A site built mostly from helices, with nonpolar patches lying beside acidic side chains, poses a double problem: a binder must cover the greasy surface without leaving polar groups stranded. Here the site belongs to a TetR family transcriptional regulator from Gammaproteobacteria, and the binder is a nanobody. All structures and outcomes below are computed, so a prediction, not an assay, decides each comparison.

Target sequence: MAQPDTVTRILDTAEVLFAERGFAETSLRNITSKAKVNLAAVNYHFGSKKSLIQAVFARYLDPFTERFHTALDELEARHGGEQGPIPLEELLETMARTVLEVPAERNSLKVFMRLLGLAYSQAQGHLRRFIREEYGSVFTRFGEMVQRATPELPDAERFWRSHFILGSVIFTLSGLDALRDIAEHDYGERVSVQDLVQRMMPVLVAAMNAPLPQAEE

Starting nanobody: QVQLQESGGGLVQAGGSLRLSCTTSGFTSIIRIVSWFRQAPGEEREFVGAIDTKDGDTDYADSVKGRFTISRDNAKNTFYLQMNSLKTEDTAVYYCAARRHNFRALDYEGLYNYWGQGTQVTVSS

Predicted starting complex, target first:
């Protein structure tokens, strides 16, 4: 059986081990042993563990960024351009669709969700800077569109609600296999990823639209 | 969204010169490395050379060092491969390719996000 080239073997191995164990808990020796390559190959192609982590994220974020900008262009075109209204549900659906499309080619949704969780919870300074410098424009664009879609929310409330729904999505999709097993065993449901995303949308919209806290007497 | 288009290929006699162009369009500000690859009939595609768009540094395959030069125009949307002292073994389809990141392994084609269609160079004896 033909094997993938050396760089592909390193990247495939690294993304799985990082997703399973975390960045600090995965050594270059772990990666080289499982990928059946020597350390010189990793050093030649990537230079360091930091660069390898960045390359693993670029595998997902490069196509995500291109697809998401295009999808956001299409959304704006449907609604009167850059100054038109932004329907919140369509905006969230656009993000969700793009998130699912990127890992579909390699059946790596779980890996992608776990890597995003690590970037959020275990971010190293180099990785945070890398993501901000290389991909910050699309995330800034999305945040501005969320603001256009939720004009009645104070900025701080929008910030917190956005992070609440982000966290719930990453956690749910990271552990999806276990949740699907429970749902099938306990409720007799067999749920596709697409069906689950459709179920999520009204819940996430409602979360963004929840009543603001108010003083009571 | 980034698009590359080669031009300038053709027939040339050994010892001659030819200049290839690679014109970039779309979201070109994200391009960090532009490279040339070539593929002779029945062979694997091979690295020719690269230029880093941030600092202009270049690197070349040993087989072309001293004969080939990569440069960029003032408008920064066109890259050139100047090929001098051409040999019959330089006959190939030449591709330009681009990538977003300055990871090492300039010669590994799997790290290049964008590719042109290729242009034929034929060196006759």
């Amino acid at each position: 059986m033909a094997q993938p080239d050396t760089v592909t073997r390193i990247l495939d191995t690294a993304e799985v081990l990082f997703a399973e164990r975390g960045f600090a808990e995965t050594s270059l020796r772990n990666i080289t042993s499982k990928a059946k390559v020597n350390l010189a190959a990793v050093n030649y192609h990537f230079g360091s563990k930091k660069s390898l982590i960045q390359a693993v994220f670029a595998r997902y974020l490069d196509p995500f960024t291109e697809r998401f900008h295009t999808a956001l262009d299409e959304l704006e075109a449907r609604h009167g351009g850059e100054q038109g209204p932004i329907p919140l549900e369509e905006l969230l659906e656009t993000m969700a669709r793009t998130v699912l499309e990127v890992p579909a080619e390699r059946n790596s949704l779980k890996v992608f969700m776990r890597l995003l969780g690590l970037a959020y919870s275990q971010a190293q300074g180099h990785l945070r800077r890398f993501i901000r410098e290389e991909y910050g424009s699309v995330f800034t664009r999305f945040g501005e569109m969320v603001q256009r879609a939720t004009p009645e929310l104070p900025d701080a409330e929008r910030f917190w609600r956005s992070h609440f729904i982000l966290g719930s999505v990453i956690f749910t999709l990271s552990g999806l296999d276990a949740l699907r097993d429970i749902a099938e065993h306990d409720y007799g449901e067999r749920v596709s990823v697409q069906d689950l995303v459709q179920r999520m949308m009204p819940v996430l919209v409602a979360a963004m639209n929840a009543p603001l806290p108010q003083a009571e007497e | 969204q980034v698009q590359l288009q080669e031009s300038g290929g053709g027939l040339v006699q050994a010892g001659g010169s030819l200049r290839l162009s690679c014109t970039t369009s779309g979201f070109t500000s994200i391009i960090r490395i532009v490279s040339w690859f070539r593929q002779a009939p029945g062979e694997e595609r091979e690295f020719v050379g690269a230029i880093d768009t941030k600092d202009g540094d270049t690197d070349y395959a040993d087989s072309v060092k001293g004969r080939f030069t990569i440069s960029r125009d003032n408008a920064k949307n066109t890259f050139y491969l100047q090929m001098n002292s051409l040999k019959t073994e330089d006959t190939a389809v030449y591709y330009c390719a681009a990538r977003r990141h300055n990871f090492r392994a300039l010669d590994y084609e799997g790290l290049y996000n964008y590719w042109g269609q290729g242009t034929q160079v034929t060196v006759s004896s």

The nanobody meets the target through its CDR3 loop, which holds every binder residue discussed, from R100 to Y114. Residues numbered outside that span are the target's. Each step makes one substitution in the best design so far.

## Step 1: A105F

With A105F in place, the binder is predicted to bind more loosely than the start. A105 rests against target H45, while the phenylalanine variant cannot be placed reliably on the target. The ring may be hard to accommodate in this version of the loop, and alanine stays.

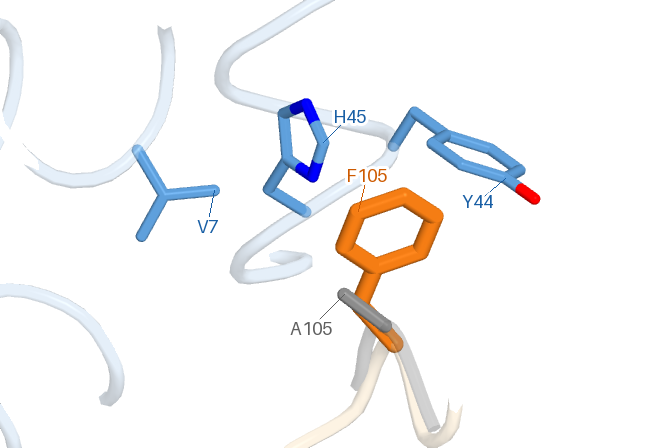
A105F near target V7, Y44 and H45, with the old side chain gray, the new one orange and target residues blue. Dashes in these pictures mark polar contacts in a single prediction; the discussion ignores those that don't recur across predictions.

## Step 2: R104K

The model says R104K strengthens the interface. R104 lies against target H45, F46 and G47, with a hydrogen bond between its backbone and that of H45. Lysine keeps the positive charge but only grazes the stretch from N43 to G47, so the contacts do not explain the gain. R104K is carried forward.

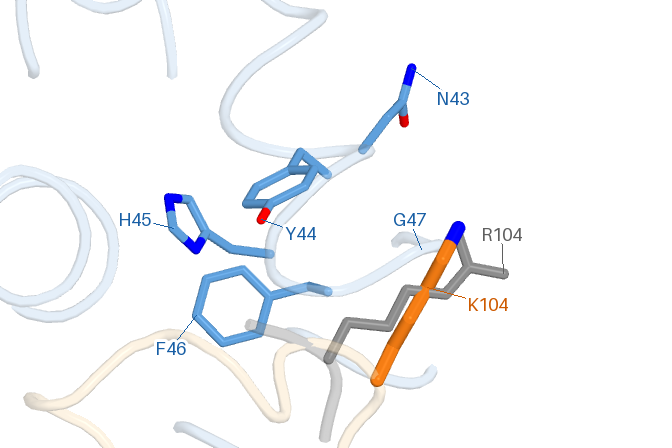
R104K beside target residues N43 to G47.

## Step 3: F103N

The F103N form is predicted to perform far worse than the best design so far. F103 sits among target Q54, A55, A58 and F130, and with asparagine no dependable binding mode emerges. A small polar amide is probably a poor replacement for a ring on this largely nonpolar patch. F103 is retained.

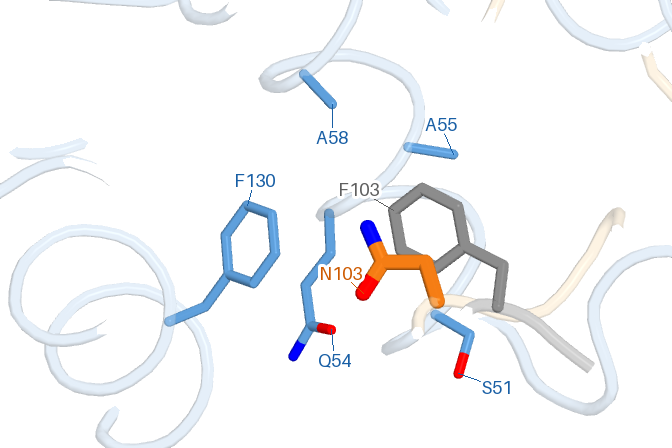
F103N with target Q54, A55, A58 and F130.

## Step 4: A105F

Once A105F is added to the R104K design, predicted binding is much looser. Alanine touches target H45 and shares a backbone hydrogen bond with it, whereas phenylalanine again leaves the binder's position uncertain. Lysine next door is evidently not enough to make the ring acceptable, and the substitution is dropped.

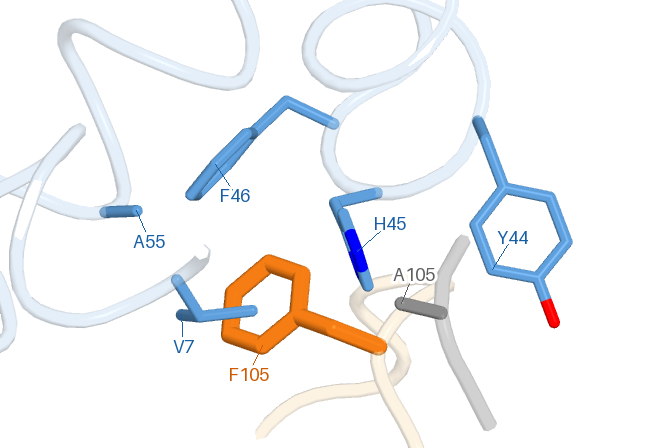
A105F amid target V7, H45, F46 and A55.

## Step 5: N113L

According to the model, N113L greatly strengthens the interface. Asparagine only brushes target D62, but leucine settles against D62, P63 and E66. Its branched hydrocarbon likely suits the proline ring and the carbon stems of the acidic side chains.

Contacts also shift elsewhere: binder K104 now meets target G47, A105 reaches V7, and Y108 gains packing against T8 while leaving D5. N113L joins R104K.

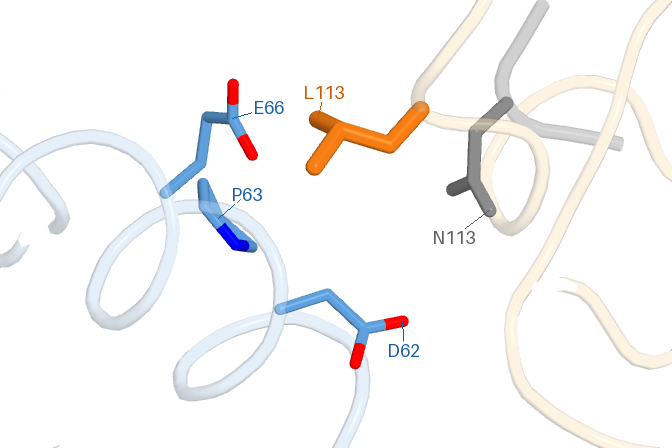
N113L alongside target D62, P63 and E66.

## Step 6: K104L

In the prediction, the K104L form falls far below the best design so far. K104 contacts target F46 and G47, while the leucine variant has no trustworthy placement. Since arginine and lysine both allow a defined complex, the position may prefer a flexible, positively charged side chain, although neither shows a salt bridge. Lysine stays.

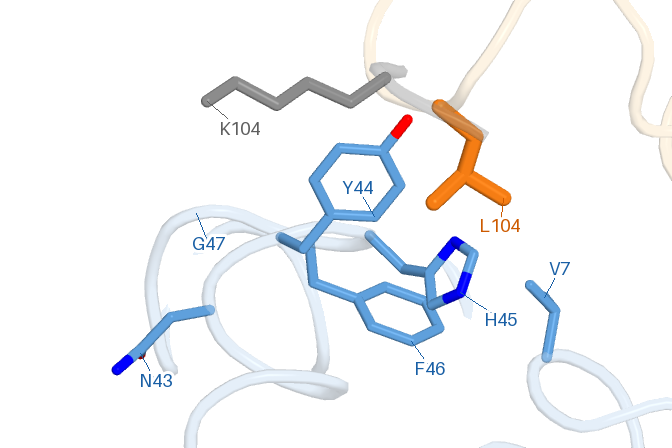
K104L near target V7 and residues N43 to G47.

## Step 7: A105F

With A105F added to R104K+N113L, the binder is predicted to bind more tightly. Phenylalanine keeps alanine's contacts with target V7 and H45, including the backbone hydrogen bond to H45, and extends to the nonpolar F46 and A55. Binder L111 also comes against A58 and R59, while K104 loses contact with G47 and L113 with E66.

Only N113L distinguishes this background from that of step 4, so leucine may seat the loop in a way that lets the ring fit. A substitution's value can depend on residues well away in sequence. A105F is carried forward.

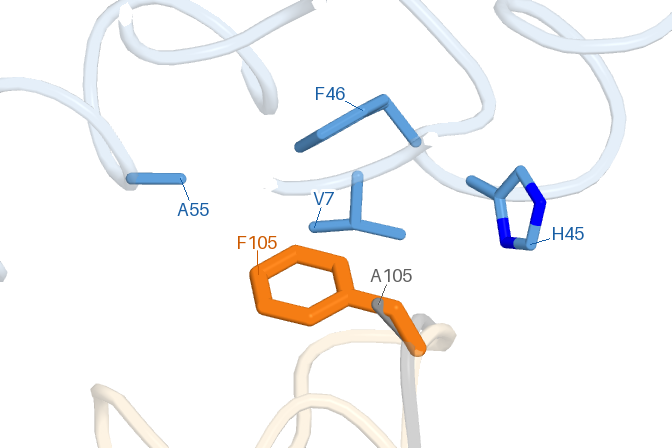
A105F with target V7, H45, F46 and A55.

## Step 8: Y108Q

The model says Y108Q severely weakens the interface. Y108 lies across target V7, T8, L11 and R59 and hydrogen-bonds to R59. With glutamine the complex is poorly defined, perhaps because an amide offers hydrogen bonds without the ring's broad surface. Tyrosine is kept.

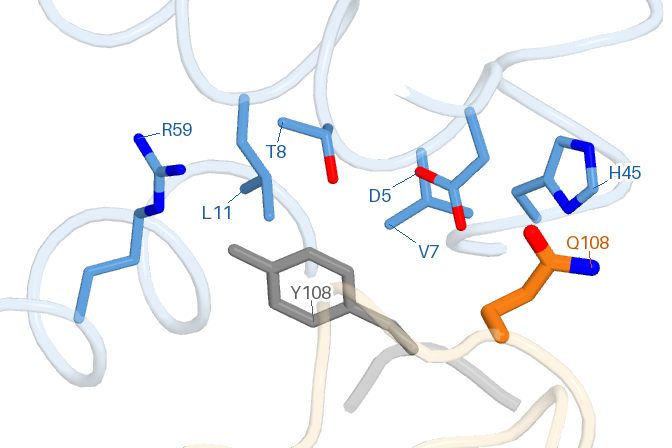
Y108Q beside target V7, T8, L11 and R59.

## Step 9: H101L

The H101L form is computed to perform far worse than the best design so far. H101 hydrogen-bonds to target D62, E134 and Y135 and also touches F130. The leucine variant finds no convincing fit, plausibly because its side chain cannot satisfy those polar partners. Histidine remains.

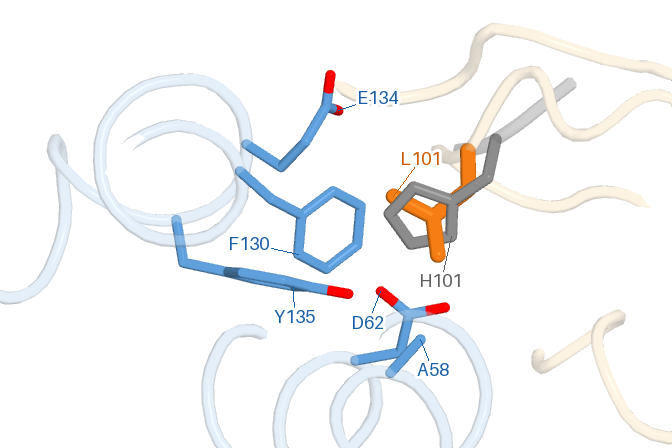
H101L among target D62, F130, E134 and Y135.

## Step 10: Y108D

Once Y108D is introduced, the binder is expected to hold the target far more loosely, and its orientation becomes uncertain. Aspartate could in principle pair with target R59, but a short, charged group is unlikely to replace tyrosine's cover of V7 and L11. The substitution is set aside.

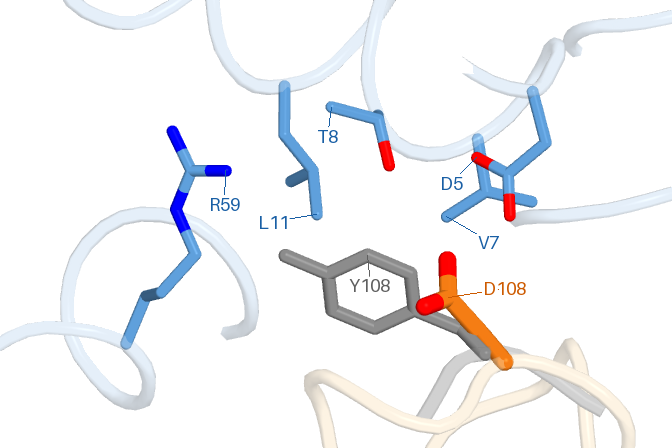
Y108D laid onto the earlier design's pose, with target D5, V7, T8, L11 and R59.

## Step 11: H101V

In the model, H101V weakens the interface sharply, leaving no reliable arrangement. Valine is short and nonpolar, so it presumably forfeits histidine's hydrogen bonds to target D62, E134 and Y135 and has less reach toward F130. H101 stays.

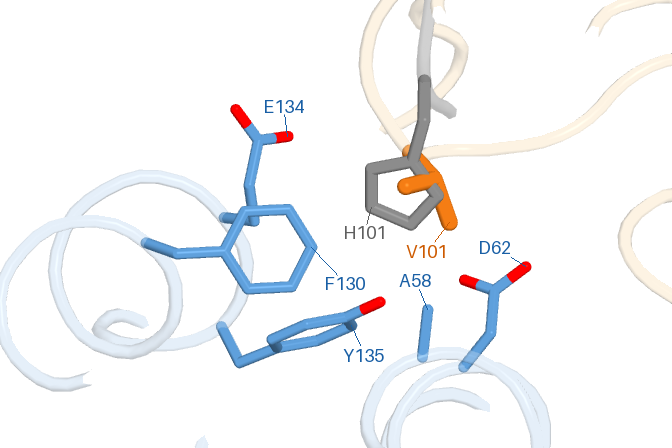
H101V near target D62, F130, E134 and Y135.

## Step 12: L111Y

The L111Y form is predicted to fare much worse than the best design so far. Leucine rests on target A58 and R59. Tyrosine keeps both, adds L11 and A55, and hydrogen-bonds to the A55 backbone.

However, binder F105 loses its backbone hydrogen bond to H45, and Y108 no longer lies against R59. The larger ring seems to gain its contacts at its neighbours' expense, so leucine is retained.

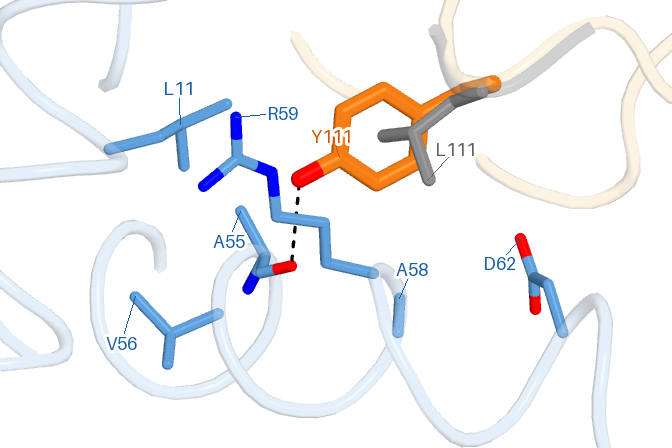
L111Y with target L11, A55, A58 and R59.

## Step 13: F103Y

With F103Y in place, modelled binding is far looser. Tyrosine adds only a hydroxyl to the ring that sits among target Q54, A55, A58 and F130, yet the binder can no longer be positioned with confidence. The patch may lack either room or a partner for that group. Phenylalanine stays.

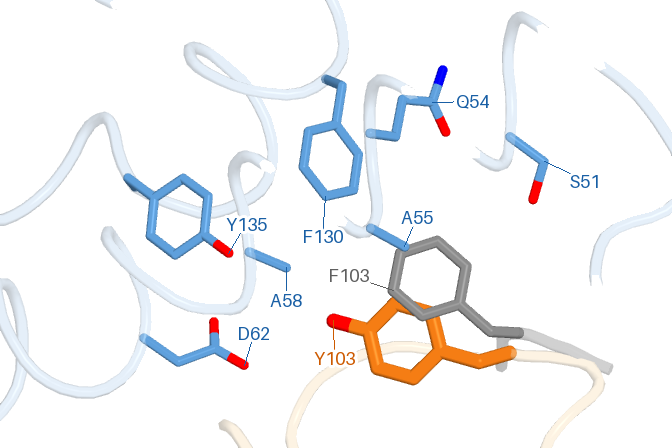
F103Y overlaid on the earlier design's pose, near target Q54, A55, A58 and F130.

## Step 14: H101M

The model says H101M greatly weakens the interface, and it settles on no clear complex. Methionine is longer and more flexible than leucine or valine but shares their outcome. This points to the lost hydrogen bonds with target D62, E134 and Y135, more than size, as the likely cause. Histidine is kept.

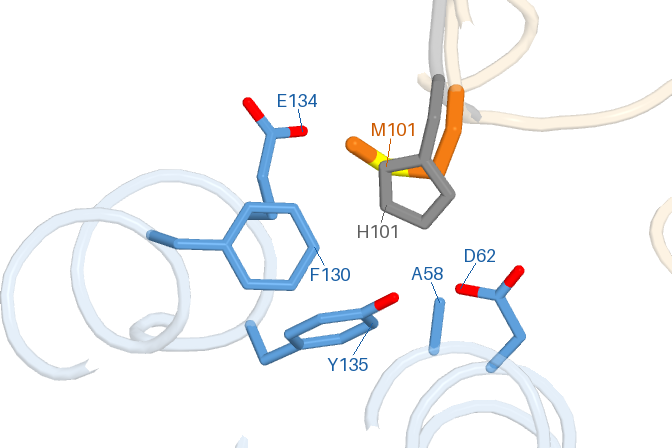
H101M beside target D62, F130, E134 and Y135.

## Step 15: Y108L

The Y108L form is predicted to perform far worse than the best design so far, with its placement in doubt. Leucine could suit target V7 and L11, but it lacks tyrosine's flat ring and its hydrogen bond to R59. Nonpolar character alone appears insufficient, and Y108 remains.

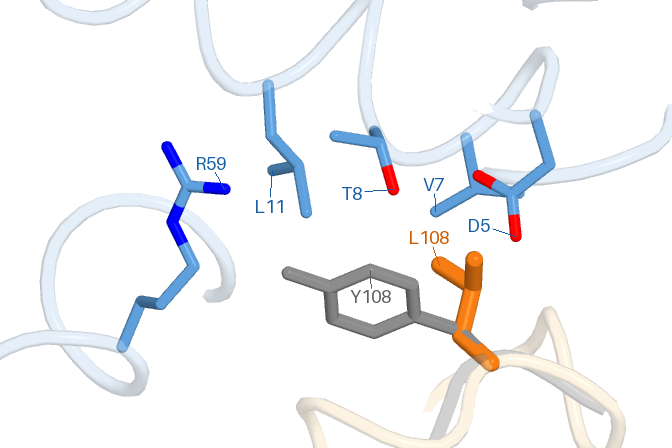
Y108L superposed on the earlier design's pose, with target V7, T8, L11 and R59.

## What this target wants

The best design overall is R104K+A105F+N113L, predicted to bind far better than the start, with a confidently modelled interface.

Final nanobody: QVQLQESGGGLVQAGGSLRLSCTTSGFTSIIRIVSWFRQAPGEEREFVGAIDTKDGDTDYADSVKGRFTISRDNAKNTFYLQMNSLKTEDTAVYYCAARRHNFKFLDYEGLYLYWGQGTQVTVSS

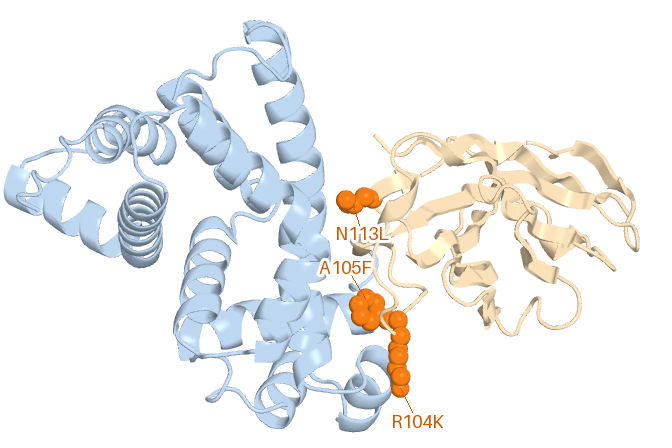
The whole final complex, with the target pale blue, the binder pale orange and side chains that differ from the start as orange spheres.

The predictions favor a CDR3 that gives the target's acidic residues polar partners. Binder H101 hydrogen-bonds to D62, E134 and Y135. R100 forms a salt bridge with D62 and Y114 hydrogen-bonds to E66, though neither binder position is varied here.

For the nonpolar surface, they favor phenylalanine at 103, tyrosine at 108 where it can also bond to target R59, and leucines at 111 and 113. Phenylalanine at 105 helps only in the background containing L113. Position 104 does best with lysine, for reasons the contacts leave open.

They argue against nonpolar replacements at 101, leucine at 104, added polarity at 103, loss of the tyrosine at 108, and a bulky ring at 111 that disturbs the contacts around it.